# Side-chain substitutions in a minibinder against a SirA family protein

The target was a SirA family protein from Rhodobacterales.

Target sequence: MNFDDHLNATGALCPIPVLKAQKRLKKLKSGDILNILADDPAAVIDFPHFCSEQGHTLIKIEDHKDCKSFFIRKT

Starting minibinder: SSEEKELKKQAKETLEILKELVKESENIEEAKKELKKTFKIKSKKHSGEIRKKFFKYILKEFEEYLKSLQ

Backbone model:
Amino acid sequence: MNFDDHLNATGALCPIPVLKAQKRLKKLKSGDILNILADDPAAVIDFPHFCSEQGHTLIKIEDHKDCKSFFIRKT
Amino acid sequence: SSEEKELKKQAKETLEILKELVKESENIEEAKKELKKTFKIKSKKHSGEIRKKFFKYILKEFEEYLKSLQ
Repeated sequence: MNFDDHLNATGALCPIPVLKAQKRLKKLKSGDILNILADDPAAVIDFPHFCSEQGHTLIKIEDHKDCKSFFIRKT
Repeated sequence: SSEEKELKKQAKETLEILKELVKESENIEEAKKELKKTFKIKSKKHSGEIRKKFFKYILKEFEEYLKSLQ
């Protein structure tokens, strides 16, 4: 899947992946897509909540062997 | 232990990210409220005893930082 920026947040405990995503998204333009990797199991709960509260769109979650990839479009 | 050392490292990193997000915000008061709310909710849901201690520490230090911006 296409994206405009990539952030590897594996090894980081929640809420760190969401906070890093929030910081990176501030530097992106409306409509840009951030791809972020996270392996903390709580990320599947945290990212949908984060996107809903901030007004971003969680486009897709891809499952990988040891982590998940989140695709977030900045509104 | 190595787990405690990693948690301390991540606690410091988390605090620095929180400070940066507040400094870069166009509306500091709204950013303060949103970050406190988000952080408080997440620390409640995912805490073992060691994680609880580190999240509580971060929240305390972050709230003191926010006061210093008054």

All structures and binding outcomes described here were predicted by computer, and none was measured.

## 1. E20->Q/E24->K

With E20->Q/E24->K, the binder was predicted to grip the target more loosely than the starting design, which remained the reference. On binder helix 1, E20 had formed a salt bridge with target K23, while E24 had grazed target K26 and K27. The variant could not be placed reliably. Removing acids and adding a positive charge beside these lysines probably weakened the electrostatic attraction.

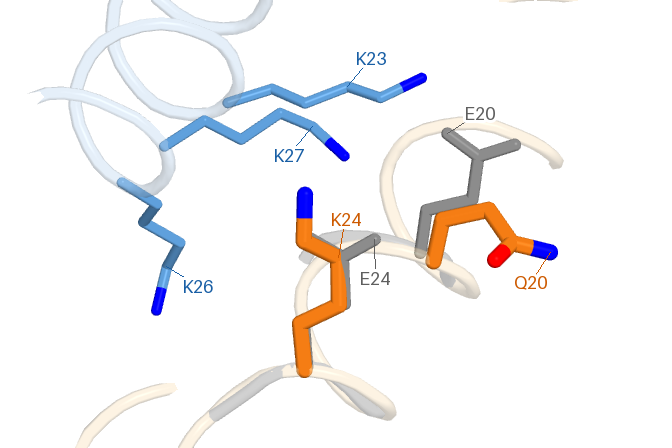
E20->Q/E24->K laid onto the earlier pose near target K23, K26 and K27, with old side chains gray, new ones orange and target residues blue. Throughout, dashed lines are the polar contacts of just the one model drawn; the description keeps to bonds found in a majority of the models.

## 2. E6->Q/E34->K

For E6->Q/E34->K, the prediction was weaker binding. Binder E6 had only brushed target G11, and E34, on helix 2, had no steady partner. These contacts did not explain why the variant lacked a dependable pose, although the shift toward positive charge may have mattered.

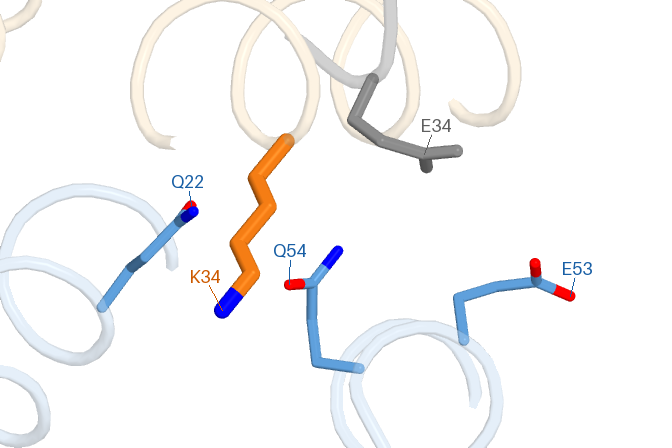
E34->K, shown with target Q22, E53 and Q54.

## 3. I41->G/K42->L

Versus the reference, I41->G/K42->L was predicted to be a far stronger binder, and it became the new reference. Binder I41 had made no steady contact, whereas G41 lightly touched target H49. Binder K42 had lain against target P15 and paired with D46; leucine packed against D46 without the salt bridge. Helix 1 also gained packing on target A12, L13 and I16. Less bulk and charge on helix 2 may have let the whole binder settle closer, but the substitutions were not separated here.

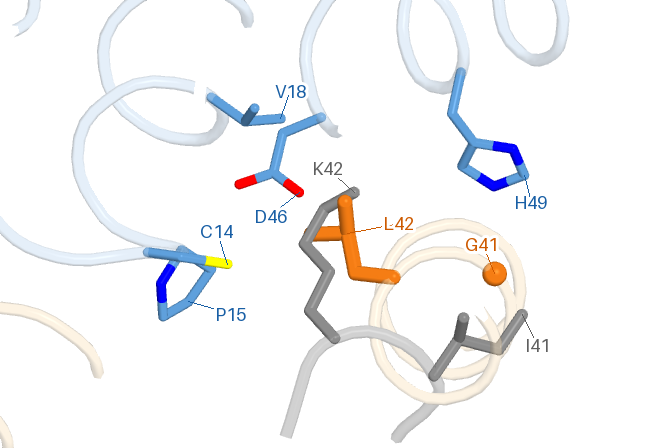
I41->G/K42->L, shown with target C14, P15, V18, D46 and H49.

## 4. E6->V/L21->M/F54->Y

Once E6->V/L21->M/F54->Y was made, the modelled grip was about as tight as that of the reference, which was kept. Binder V6 still packed on target L13, and M21 retained target Q22 and K23 but not K26. Binder Y54 lost the phenylalanine's contact with target P15. Elsewhere, binder T38 gained a hydrogen bond to target Q22 and E24 lost its salt bridge, so gains and losses may have cancelled.

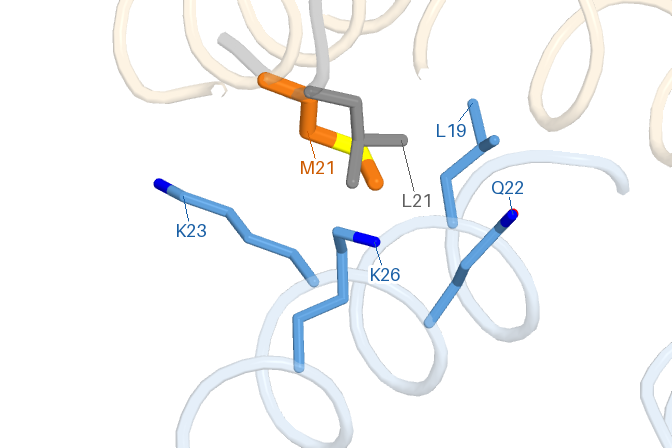
L21->M, shown with target L19, Q22, K23 and K26.

## 5. K45->E

For K45->E, the computed verdict was no real difference, and the reference stood. Binder K45 had rested on target I45 and H49, whereas glutamate found no lasting partner. Binder S43 picked up packing on target I45 and a backbone hydrogen bond to D46, which may have compensated.

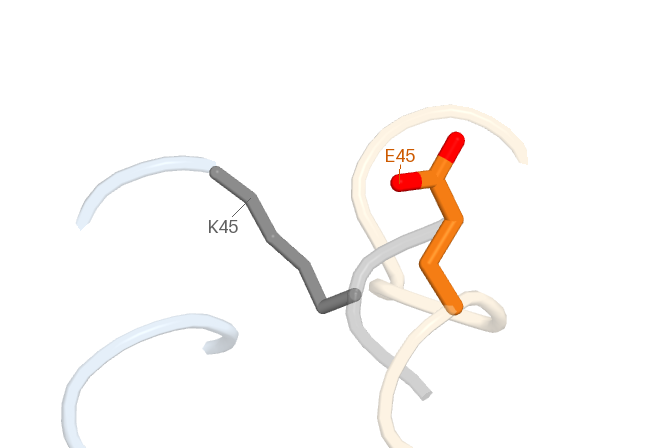
K45->E, with the old binder laid onto the new pose and no target residue near enough to draw.

## 6. E34->N/R51->K/F55->V

Against the reference, E34->N/R51->K/F55->V was expected to be the weaker binder. On helix 3, K51 preserved the salt bridge to target D40, but V55 lost the aromatic ring's packing on target C14 and P15. Binder position 34 gave up only glancing contacts, and helix 1 lost some packing on target L13 and I16. The missing ring was a plausible cause, though it was not tested alone.

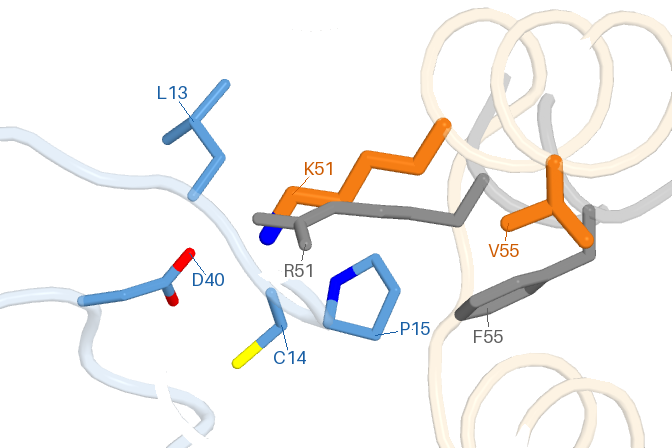
R51->K/F55->V, shown with target L13, C14, P15 and D40.

## 7. L18->Q/K37->D/F39->L

With L18->Q/K37->D/F39->L, the binder was predicted to hold about as tightly as the reference, which stayed in place. Binder Q18 still lay against target L19, while L39 kept target P15 but released L19. Binder D37 lost the lysine's packing on target E53. Neither lost contact appeared essential.

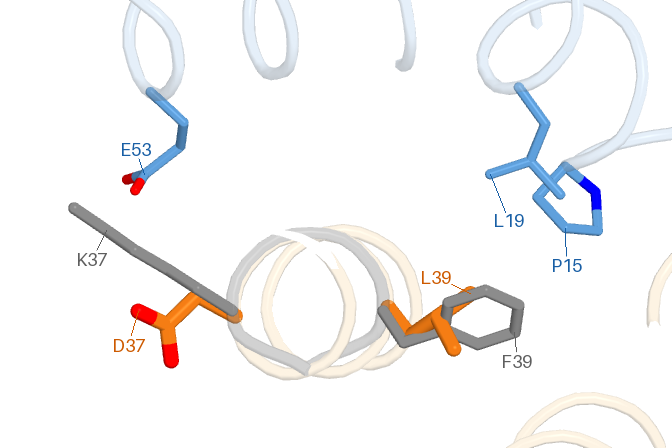
K37->D/F39->L, shown with target P15, L19 and E53.

## 8. E13->L/E24->Y/H46->D

For E13->L/E24->Y/H46->D, the prediction was far worse, and no trustworthy pose emerged. Binder E13 and E24 had formed salt bridges with target K20 and K23, respectively, which leucine and tyrosine could not replace. In the binder's loop, H46 had touched target C14 and hydrogen-bonded to target D46, an acid likely to repel the incoming aspartate. Any of these changes could have contributed.

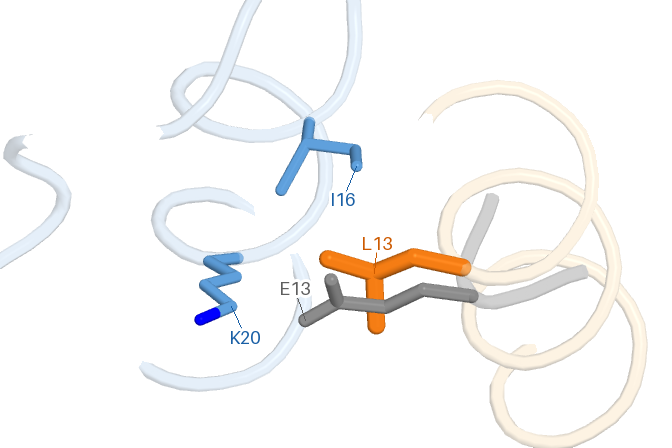
E13->L laid onto the earlier pose, with target I16 and K20.

## 9. R51->E

Compared with the reference, R51->E was modelled as the weaker binder. The charge reversal removed the salt bridge to target D40 and left binder E51 without a steady partner. Binder L7 and Q10 also lost contacts along target G11 to L13, although helix 2 gained hydrogen bonds. The result suggested that target D40 favored a positive neighbor.

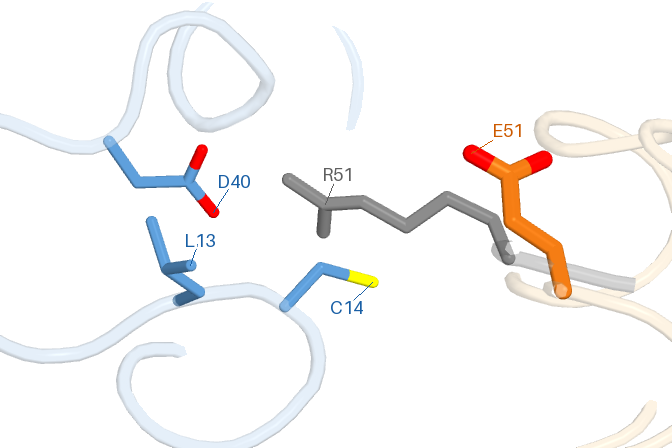
R51->E, shown with target L13, C14 and D40.

## 10. L42->R/K45->R

After L42->R/K45->R, the predicted grip was looser than that of the reference. Binder R42 left target D46 to pack on P15 and V18 and hydrogen-bond to Q22. Binder R45 kept target H49, lost I45 and paired with E53. Meanwhile, binder T14, I17 and K37 lost packing, so accommodating the long, charged side chains may have cost more than their polar contacts returned.

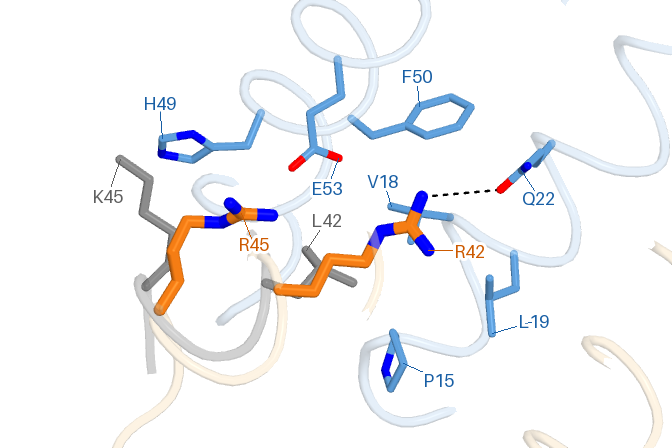
L42->R/K45->R, shown with target P15, V18, Q22, H49, E53 and their neighbors.

## 11. G41->S

For G41->S, the computed outcome was far worse. Glycine had skimmed target H49, and serine only skimmed H49 and E53, so local contacts explained little. Farther away, binder I17, E24 and F39 lost contact with target I16, K23 and L19, respectively. Even a small side chain may have disturbed the seating of helix 2, consistent with the gain when isoleucine was removed in variant 3.

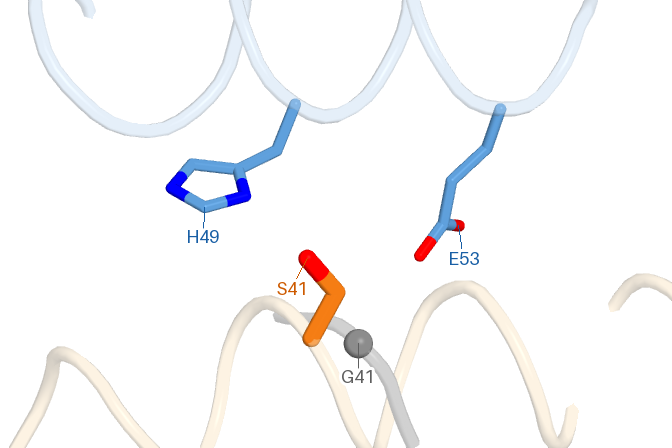
G41->S, shown with target H49 and E53.

## 12. Q10->S/E13->Q

Relative to the reference, Q10->S/E13->Q was predicted to bind more weakly. Binder Q10 had hydrogen-bonded to the backbone of target G11 and L13 and packed on A12, L13 and I16; the shorter serine retained only packing on L13. Binder Q13 stayed against target I16 but lacked the charge to pair with K20. Both reach and charge plausibly mattered, in unknown shares.

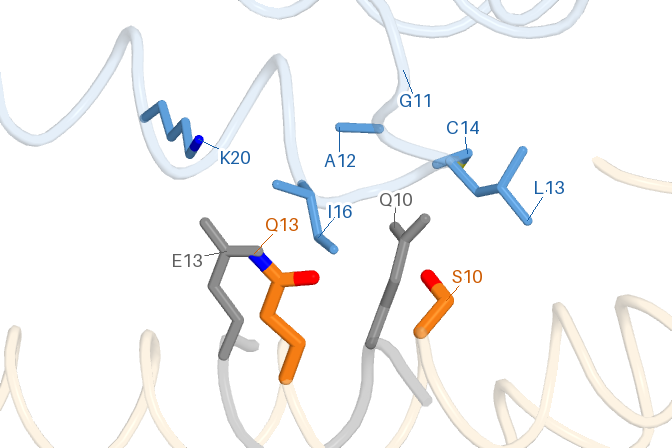
Q10->S/E13->Q, shown with target G11 to C14, I16 and K20.

## 13. T38->I

Once T38->I was made, the binder was expected to grip more tightly, and this variant became the reference. Threonine had hydrogen-bonded to target Q54, whereas isoleucine packed against both Q22 and Q54. Glutamine offers methylene groups as well as a polar amide, and broader packing apparently outweighed the lost hydrogen bond.

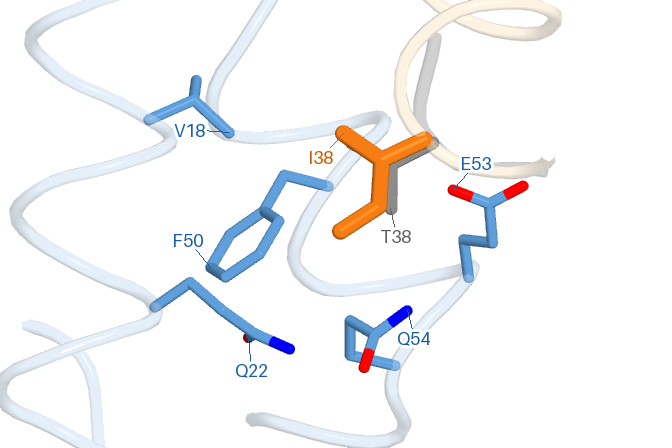
T38->I, shown with target V18, Q22, F50, E53 and Q54.

## 14. L42->E

For L42->E, the prediction was far weaker binding. Leucine had packed on target P15 and D46. Glutamate kept the proline contact but brought its negative charge close to target D46, and helix 1 lost packing on target L13, P15 and I16. Repulsion was the likely cause, and new polar contacts from binder E34 and K45 did not make up the loss.

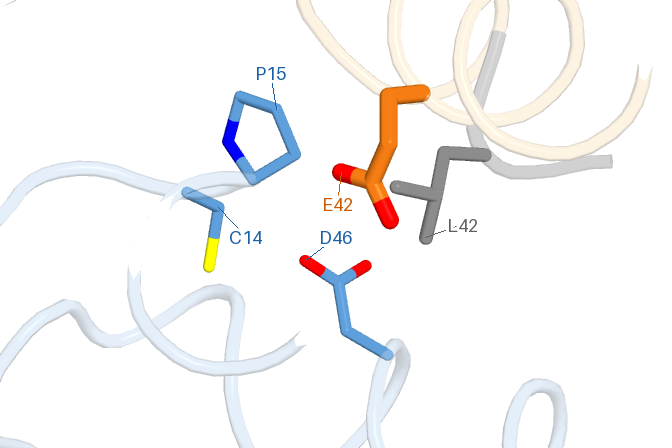
L42->E, shown with target C14, P15 and D46.

## 15. L21->M/K45->L/H46->K

Versus the reference, L21->M/K45->L/H46->K was computed to be the stronger binder, and all three substitutions were carried forward. Binder M21 added target L19 to its contacts with Q22 and K23, and L45 covered target I45 and H49 without a charge. Binder K46 kept target C14 and exchanged a hydrogen bond to target D46 for a salt bridge. Charge pairing and nonpolar packing may both have helped, although M21 had also appeared in variant 4 without a net gain.

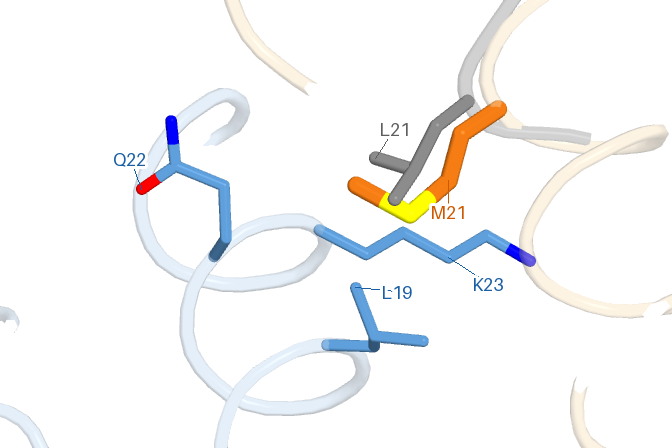
L21->M, shown with target L19, Q22 and K23.

## 16. E3->L/E24->Y

With E3->L/E24->Y, the modelled grip was far looser than that of the reference. Binder position 3 had no steady contact before or after, whereas Y24 forfeited the glutamate's salt bridge to target K23. Packing on target A12 and L13 also diminished. The lost bridge was the likelier cause, though E24 was never replaced alone.

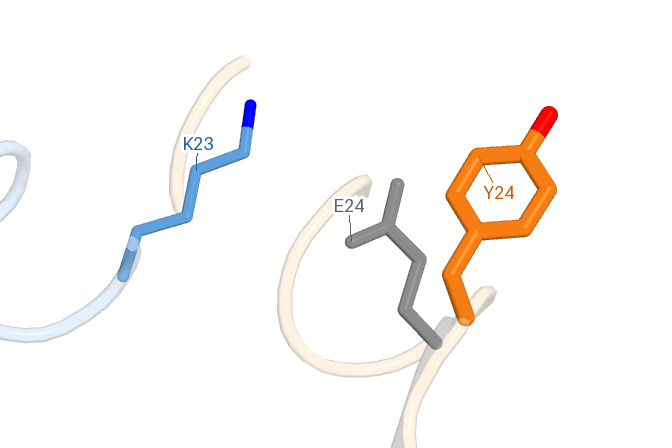
E24->Y, shown with target K23.

## The final design and the target's preferences

Variant 15 was the best overall, combining L21->M/T38->I/I41->G/K42->L/K45->L/H46->K. It was predicted to bind far better than the starting design, with a confidently modelled interface.

Final sequence: SSEEKELKKQAKETLEILKEMVKESENIEEAKKELKKIFKGLSKLKSGEIRKKFFKYILKEFEEYLKSLQ

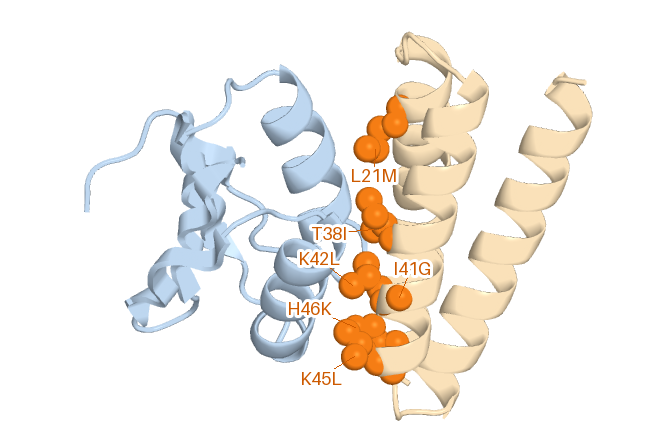
The final complex, with the target pale blue, the binder pale orange and side chains that differ from the start as orange spheres.

Along binder helix 1, the predictions favored a glutamine at 10 to reach the target's loop backbone, nonpolar residues at 17 and 21 over target L19, and acids at 13, 20 and 24 facing target K20 and K23. On helix 2 they favored isoleucine at 38, glycine at 41 and leucine at 42, while 45 was more tolerant. Beyond it, they favored positive side chains at 46 and 51, opposite target D46 and D40, and phenylalanine at 55 against target C14 and P15.

Single substitutions supported the preferences at binder positions 38, 41, 42 and 51; the others rested on grouped changes or modelled contacts. The predictions argued against removing acids that faced the target's lysines, placing acids beside its aspartates, shortening binder residues 10 or 55, or adding even a small side chain at 41.